Antibody Fv designs against a DUF1798 family protein from Bacillaceae

Target sequence: MDSLILLEELTKQLLDYNKVFVQTFEQTREKNEDGDFYSEVKPFADKVKIINDQWKEAALKETVFLGRNGIASRQIELAHEHVEKLSIQAFFVKTSRYTFINSSRTVDYTLSSILEKIAGTGKVL

Starting Fv, with each chain numbered sequentially: VH: EVQLLESGGDLIQPGGSLRLSCAASGVTISDYIMSWVRQAPGKGLEWVSIIDDEGDIYYADSVKGRFTISRDNSKNTLYLQMHSLRAEDTAVYYCARSGWFYAMDVWGKGTTVTVSS VL: DIVMTQSPSFLSASVGDRVTITCRASQGVSPALAWYQQKPGKAPKLLIQAASKLQSGVPSRFSGSGSGTEFTLTISSLQPEDFATYYCQQYLEAPLTFGQGTKVEIK

All structures and binding effects described here are computed predictions, and none was measured experimentally.

Heavy D56R + light V29A was expected to hurt binding badly. Heavy Asp56, in CDR-H2, had formed a salt bridge with target Arg29, while light Val29, in CDR-L1, only grazed target Leu78. The design could not be placed reliably on the target. An arginine facing another arginine was a plausible cause, although the substitutions were not separated.

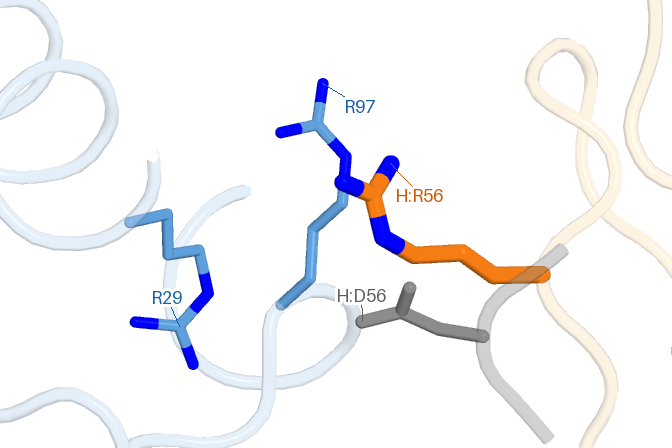
Heavy D56R near target Arg29 and Arg97, with the old side chain in gray, the new one in orange and target residues in blue. These views use one predicted model apiece and draw its polar contacts as dashes; the text follows the consensus of the predictions, so the two can differ.

With heavy D52E + light S30I + light L92A, the modelled interface deteriorated sharply. Heavy Glu52 kept the salt bridge to target Arg97, but nearby heavy Glu54 lost its bridges to target Arg29 and Arg97. Light Ile30 gained packing against target Leu78. In CDR-L3, light Leu92 had packed against target Asn102 and made a backbone hydrogen bond with it, and alanine kept neither contact. These losses may have outweighed the new packing.

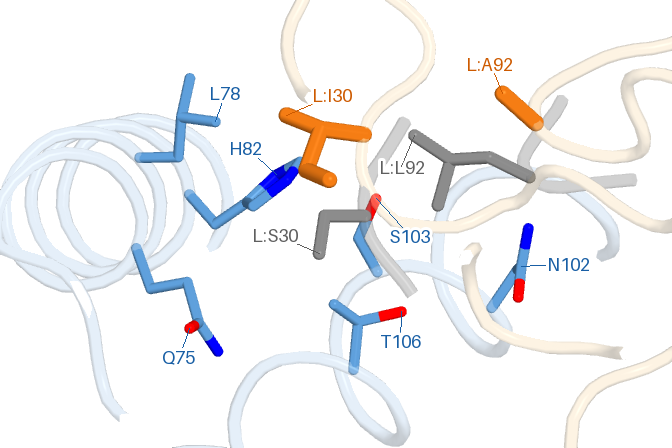
Light L92A and S30I with target Gln75, Leu78, His82, Asn102, Ser103 and Thr106.

Heavy E54D + heavy W100D + light S30T was expected to weaken binding greatly. Heavy Glu54 had paired with target Arg29 and Arg97, and heavy Trp100, in CDR-H3, had rested against target Arg97, Tyr98 and Ile101. Light Ser30 had made only glancing contacts. No dependable pose emerged. Replacing a large ring with a small acid probably sacrificed packing, though the other substitutions could have contributed.

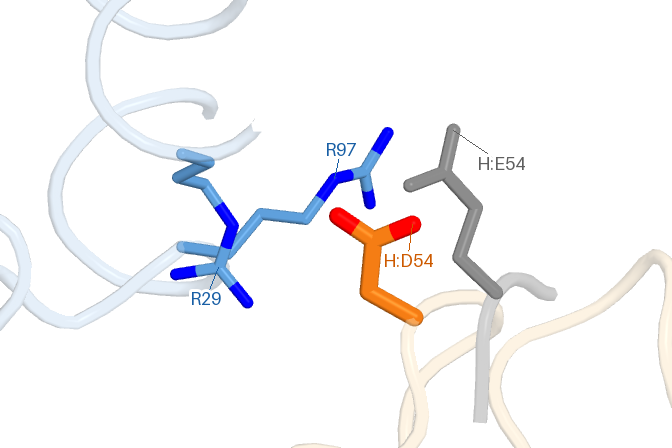
Heavy E54D with target Arg29 and Arg97.

Heavy W100Y improved the modelled interface and became the baseline. Like tryptophan, tyrosine packed against target Tyr98 and Ile101, but it also lay against Arg105 and hydrogen-bonded to Arg97 instead of packing on it. The smaller ring seemed to fit this site better, even though heavy Asp53 and Glu54 lost their salt bridges.

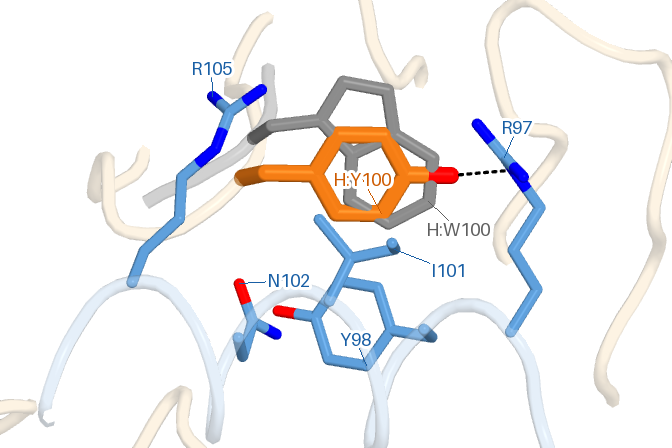
Heavy W100Y among target Arg97, Tyr98, Ile101, Asn102 and Arg105.

For light S30I + Y91F + L92V, the modelled interface deteriorated severely. Light Ile30 packed against target Gln75, and the backbone hydrogen bonds of light positions 91 and 92 survived. Valine, however, lacked the packing of light Leu92 against target His82 and Asn102. Heavy Tyr100 also lost its packing with target Arg105, and heavy Phe101 with target Tyr109, suggesting that the disturbance spread to the other chain.

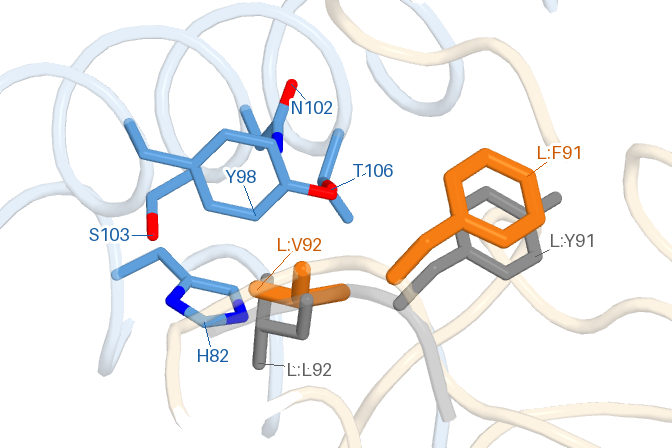
Light L92V and Y91F with target His82, Tyr98, Asn102, Ser103 and Thr106.

Light Y91W + L92Y was expected to hurt considerably. The original residues had held CDR-L3 against target Tyr98 and Asn102 through backbone hydrogen bonds. Two larger side chains may have crowded this close approach, but the predicted complex was too uncertain to show it.

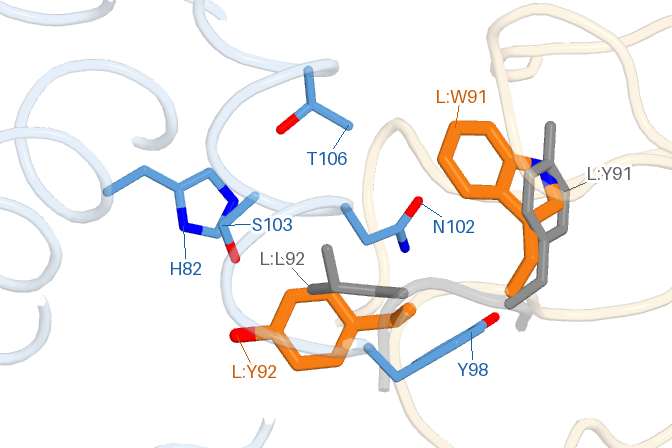
Light L92Y and Y91W with target His82, Tyr98, Asn102, Ser103 and Thr106.

The modelled interface also deteriorated steeply with heavy I50V + heavy F101G + light L92M. Heavy Ile50 had packed against target Tyr98, heavy Phe101 across target Arg105, Thr106 and Tyr109, and light Leu92 against target His82 and Asn102. No reliable binding mode was found. Glycine removed a whole ring and made CDR-H3 more flexible, so it was a likely contributor.

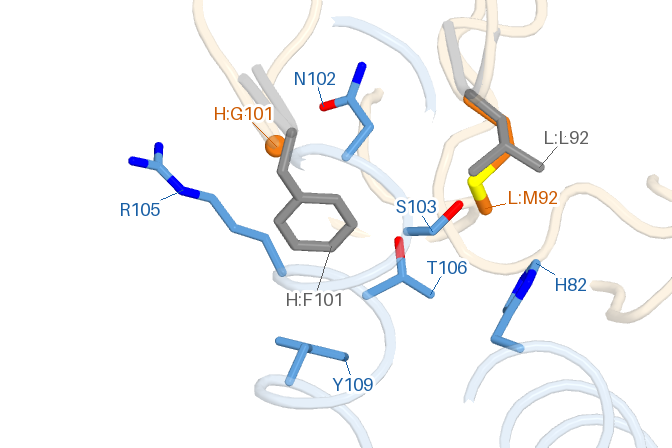
Light L92M and heavy F101G with target His82, Asn102, Ser103, Arg105, Thr106 and Tyr109.

Heavy I57T + heavy Y100F + light P31F was expected to help, and all three substitutions entered the baseline. Heavy Phe100 gave up the hydrogen bond to target Arg97 but packed against Arg97, Tyr98, Ile101 and Arg105, adding a backbone hydrogen bond with Arg105. The salt bridges of heavy Asp53 and Glu54 returned. In CDR-L1, light Phe31 touched target Gln75 and Tyr109, where proline had touched Thr106 and Tyr109. Heavy position 57 made no consistent target contact before or after. Better aromatic packing was a reasonable explanation, but no single substitution could be credited.

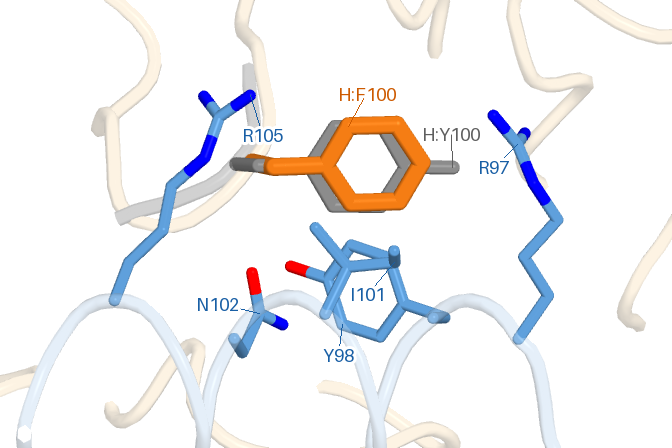
Heavy Y100F among target Arg97, Tyr98, Ile101, Asn102 and Arg105.

Light S30D alone was expected to do major harm to binding. In the new baseline, light Ser30 sat against target Thr106, and with aspartate the pose became unreliable. Burying a charge near target Thr106 and Leu78 without a partner may have been costly.

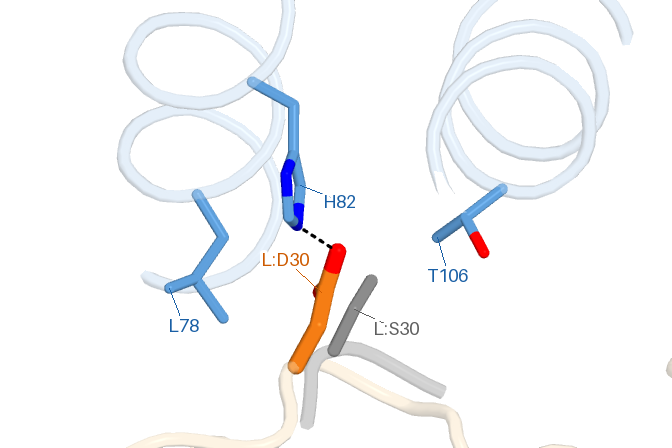
Light S30D near target Leu78, His82 and Thr106.

Under heavy D52G + light S30I + light L96A, the modelled interface deteriorated markedly. Glycine removed the salt bridge between heavy position 52 and target Arg97, and heavy Asp56 switched from target Arg29 to Arg97. Light Ala96, in CDR-L3, only brushed target Tyr98, which leucine had packed against. New packing from light Ile30 on target His82 and light Ala94 on target Tyr98 apparently did not compensate.

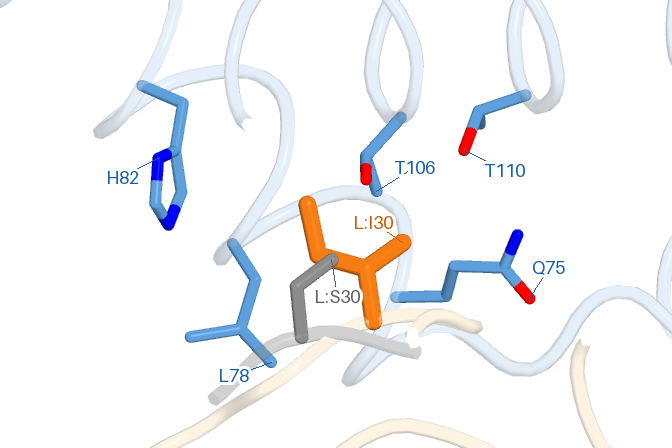
Light S30I with target Gln75, Leu78, His82, Thr106 and Thr110.

Heavy E54D + light L96D was expected to hurt substantially. Neither aspartate kept a stable target contact, and light Tyr91 lost its backbone hydrogen bond with target Tyr98. The shorter acid at heavy position 54 perhaps could not reach target Arg29 and Arg97, while a charge at light position 96 was a poor match for the ring of target Tyr98.

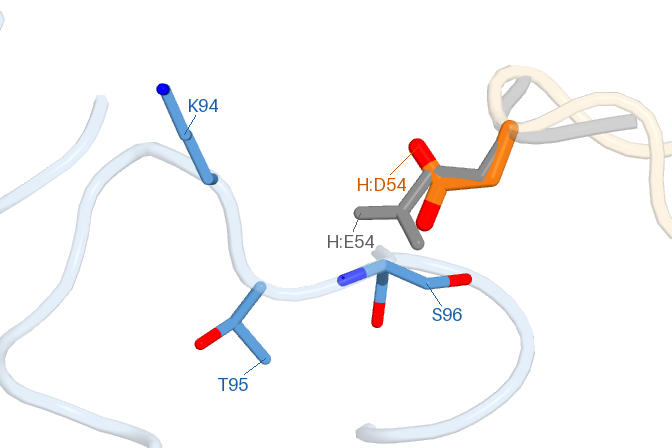
Heavy E54D with target Lys94, Thr95 and Ser96, the old binder overlaid on the new pose.

Heavy F100H made the modelled interface deteriorate sharply. Histidine retained packing against target Tyr98, Ile101 and Arg105, and hydrogen-bonded to Arg97 and Asn102. Packing on target Arg97 disappeared, as did the salt bridges of heavy Glu54 and the contact of light Leu92 with target His82. Since W100Y had lost those same bridges and still improved, they were an incomplete explanation. The site may prefer a larger, less polar ring than histidine's.

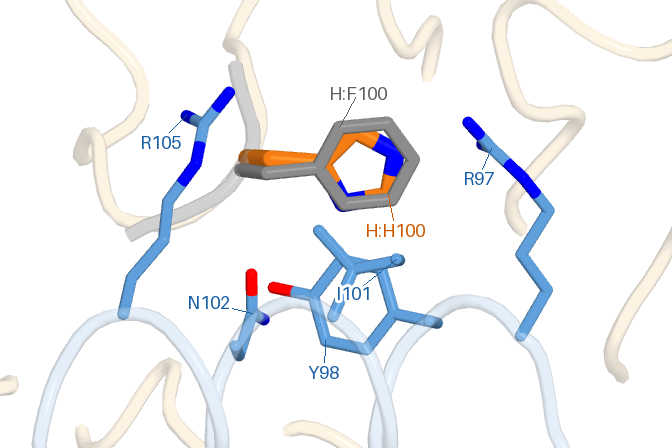
Heavy F100H among target Arg97, Tyr98, Ile101, Asn102 and Arg105.

Heavy Y102K + light K53E improved the modelled interface, and both were carried into the baseline. In CDR-L2, light Lys53 had made no lasting target contact, whereas glutamate packed against target Tyr109 and hydrogen-bonded to it. Heavy position 102, in CDR-H3, had no steady contact with either side chain, and light Leu92 lost its packing with target His82. A carboxylate suits a tyrosine hydroxyl and could explain the gain, but an indirect effect of heavy Lys102 remained possible.

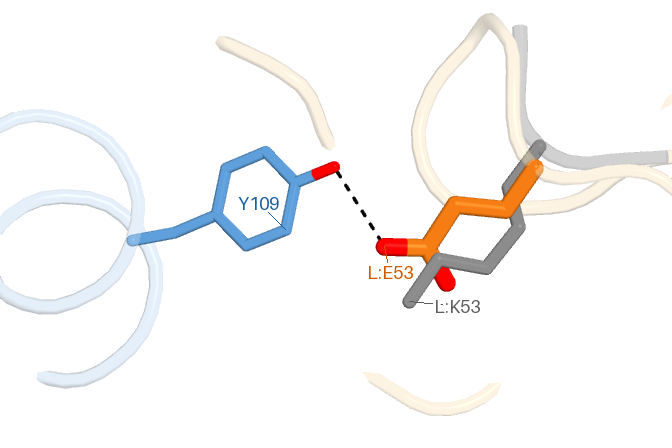
Light K53E beside target Tyr109.

Heavy Y58D + heavy F101Q + light A50R was expected to hurt. Heavy Tyr58, in CDR-H2, had packed against target Tyr98 and hydrogen-bonded to the backbone of Arg97 and Tyr98, while aspartate bonded only to target Ser96. Heavy Gln101 gained a hydrogen bond to target Thr106 but lost the phenylalanine's contact with Tyr109. Light Arg50, in CDR-L2, hardly met that tyrosine, against which alanine had packed, and light Phe31 lost it too. The new polar contacts seemed a poor exchange for packing around both target tyrosines.

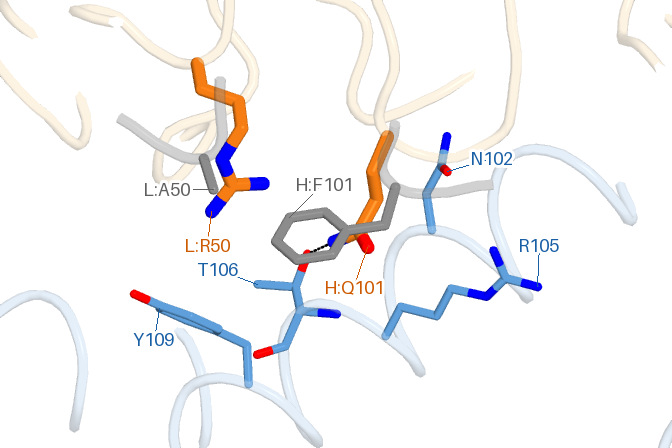
Heavy F101Q and light A50R with target Asn102, Arg105, Thr106 and Tyr109.

The best design carried heavy I57T + W100F + Y102K and light P31F + K53E. It had a confidently modelled interface and was predicted to bind far better than the starting Fv.

Final Fv: VH: EVQLLESGGDLIQPGGSLRLSCAASGVTISDYIMSWVRQAPGKGLEWVSIIDDEGDTYYADSVKGRFTISRDNSKNTLYLQMHSLRAEDTAVYYCARSGFFKAMDVWGKGTTVTVSS VL: DIVMTQSPSFLSASVGDRVTITCRASQGVSFALAWYQQKPGKAPKLLIQAASELQSGVPSRFSGSGSGTEFTLTISSLQPEDFATYYCQQYLEAPLTFGQGTKVEIK

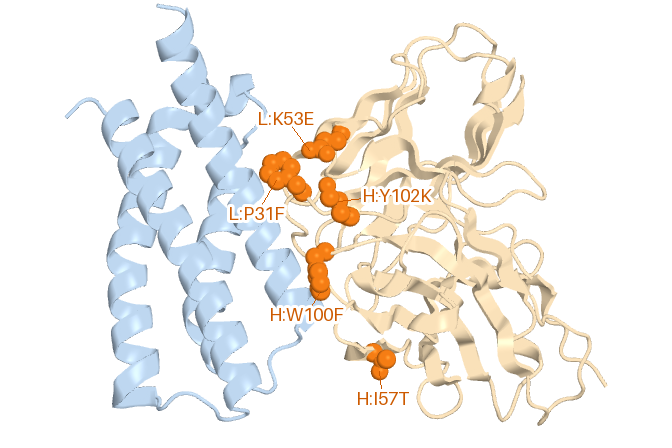
The final complex, with the target in pale blue, the binder in pale orange and side chains that differ from the start as orange spheres.

Overall, the predictions favored acids at heavy positions 52, 53, 54 and 56, facing target Arg29 and Arg97, with glutamate's reach at 54. They favored hydrophobic packing around target Tyr98 from heavy Ile33, Ile50 and Tyr58 and light Leu96. Heavy position 100 preferred tyrosine to tryptophan, and phenylalanine, present in the best design, to histidine. Target Tyr109 was best served by heavy Phe101 and light Phe31, a small light Ala50 and a hydrogen bond from light Glu53. Light Tyr91 and Leu92 held backbone hydrogen bonds around target Asn102.

The clearest substitutions to avoid were aspartate at light position 30 and histidine at heavy position 100, each tested alone. Designs that altered the CDR-H2 acids, replaced light Leu92, or put small or polar residues in place of those packing against the target tyrosines also fared poorly in the predictions, though always with other substitutions present.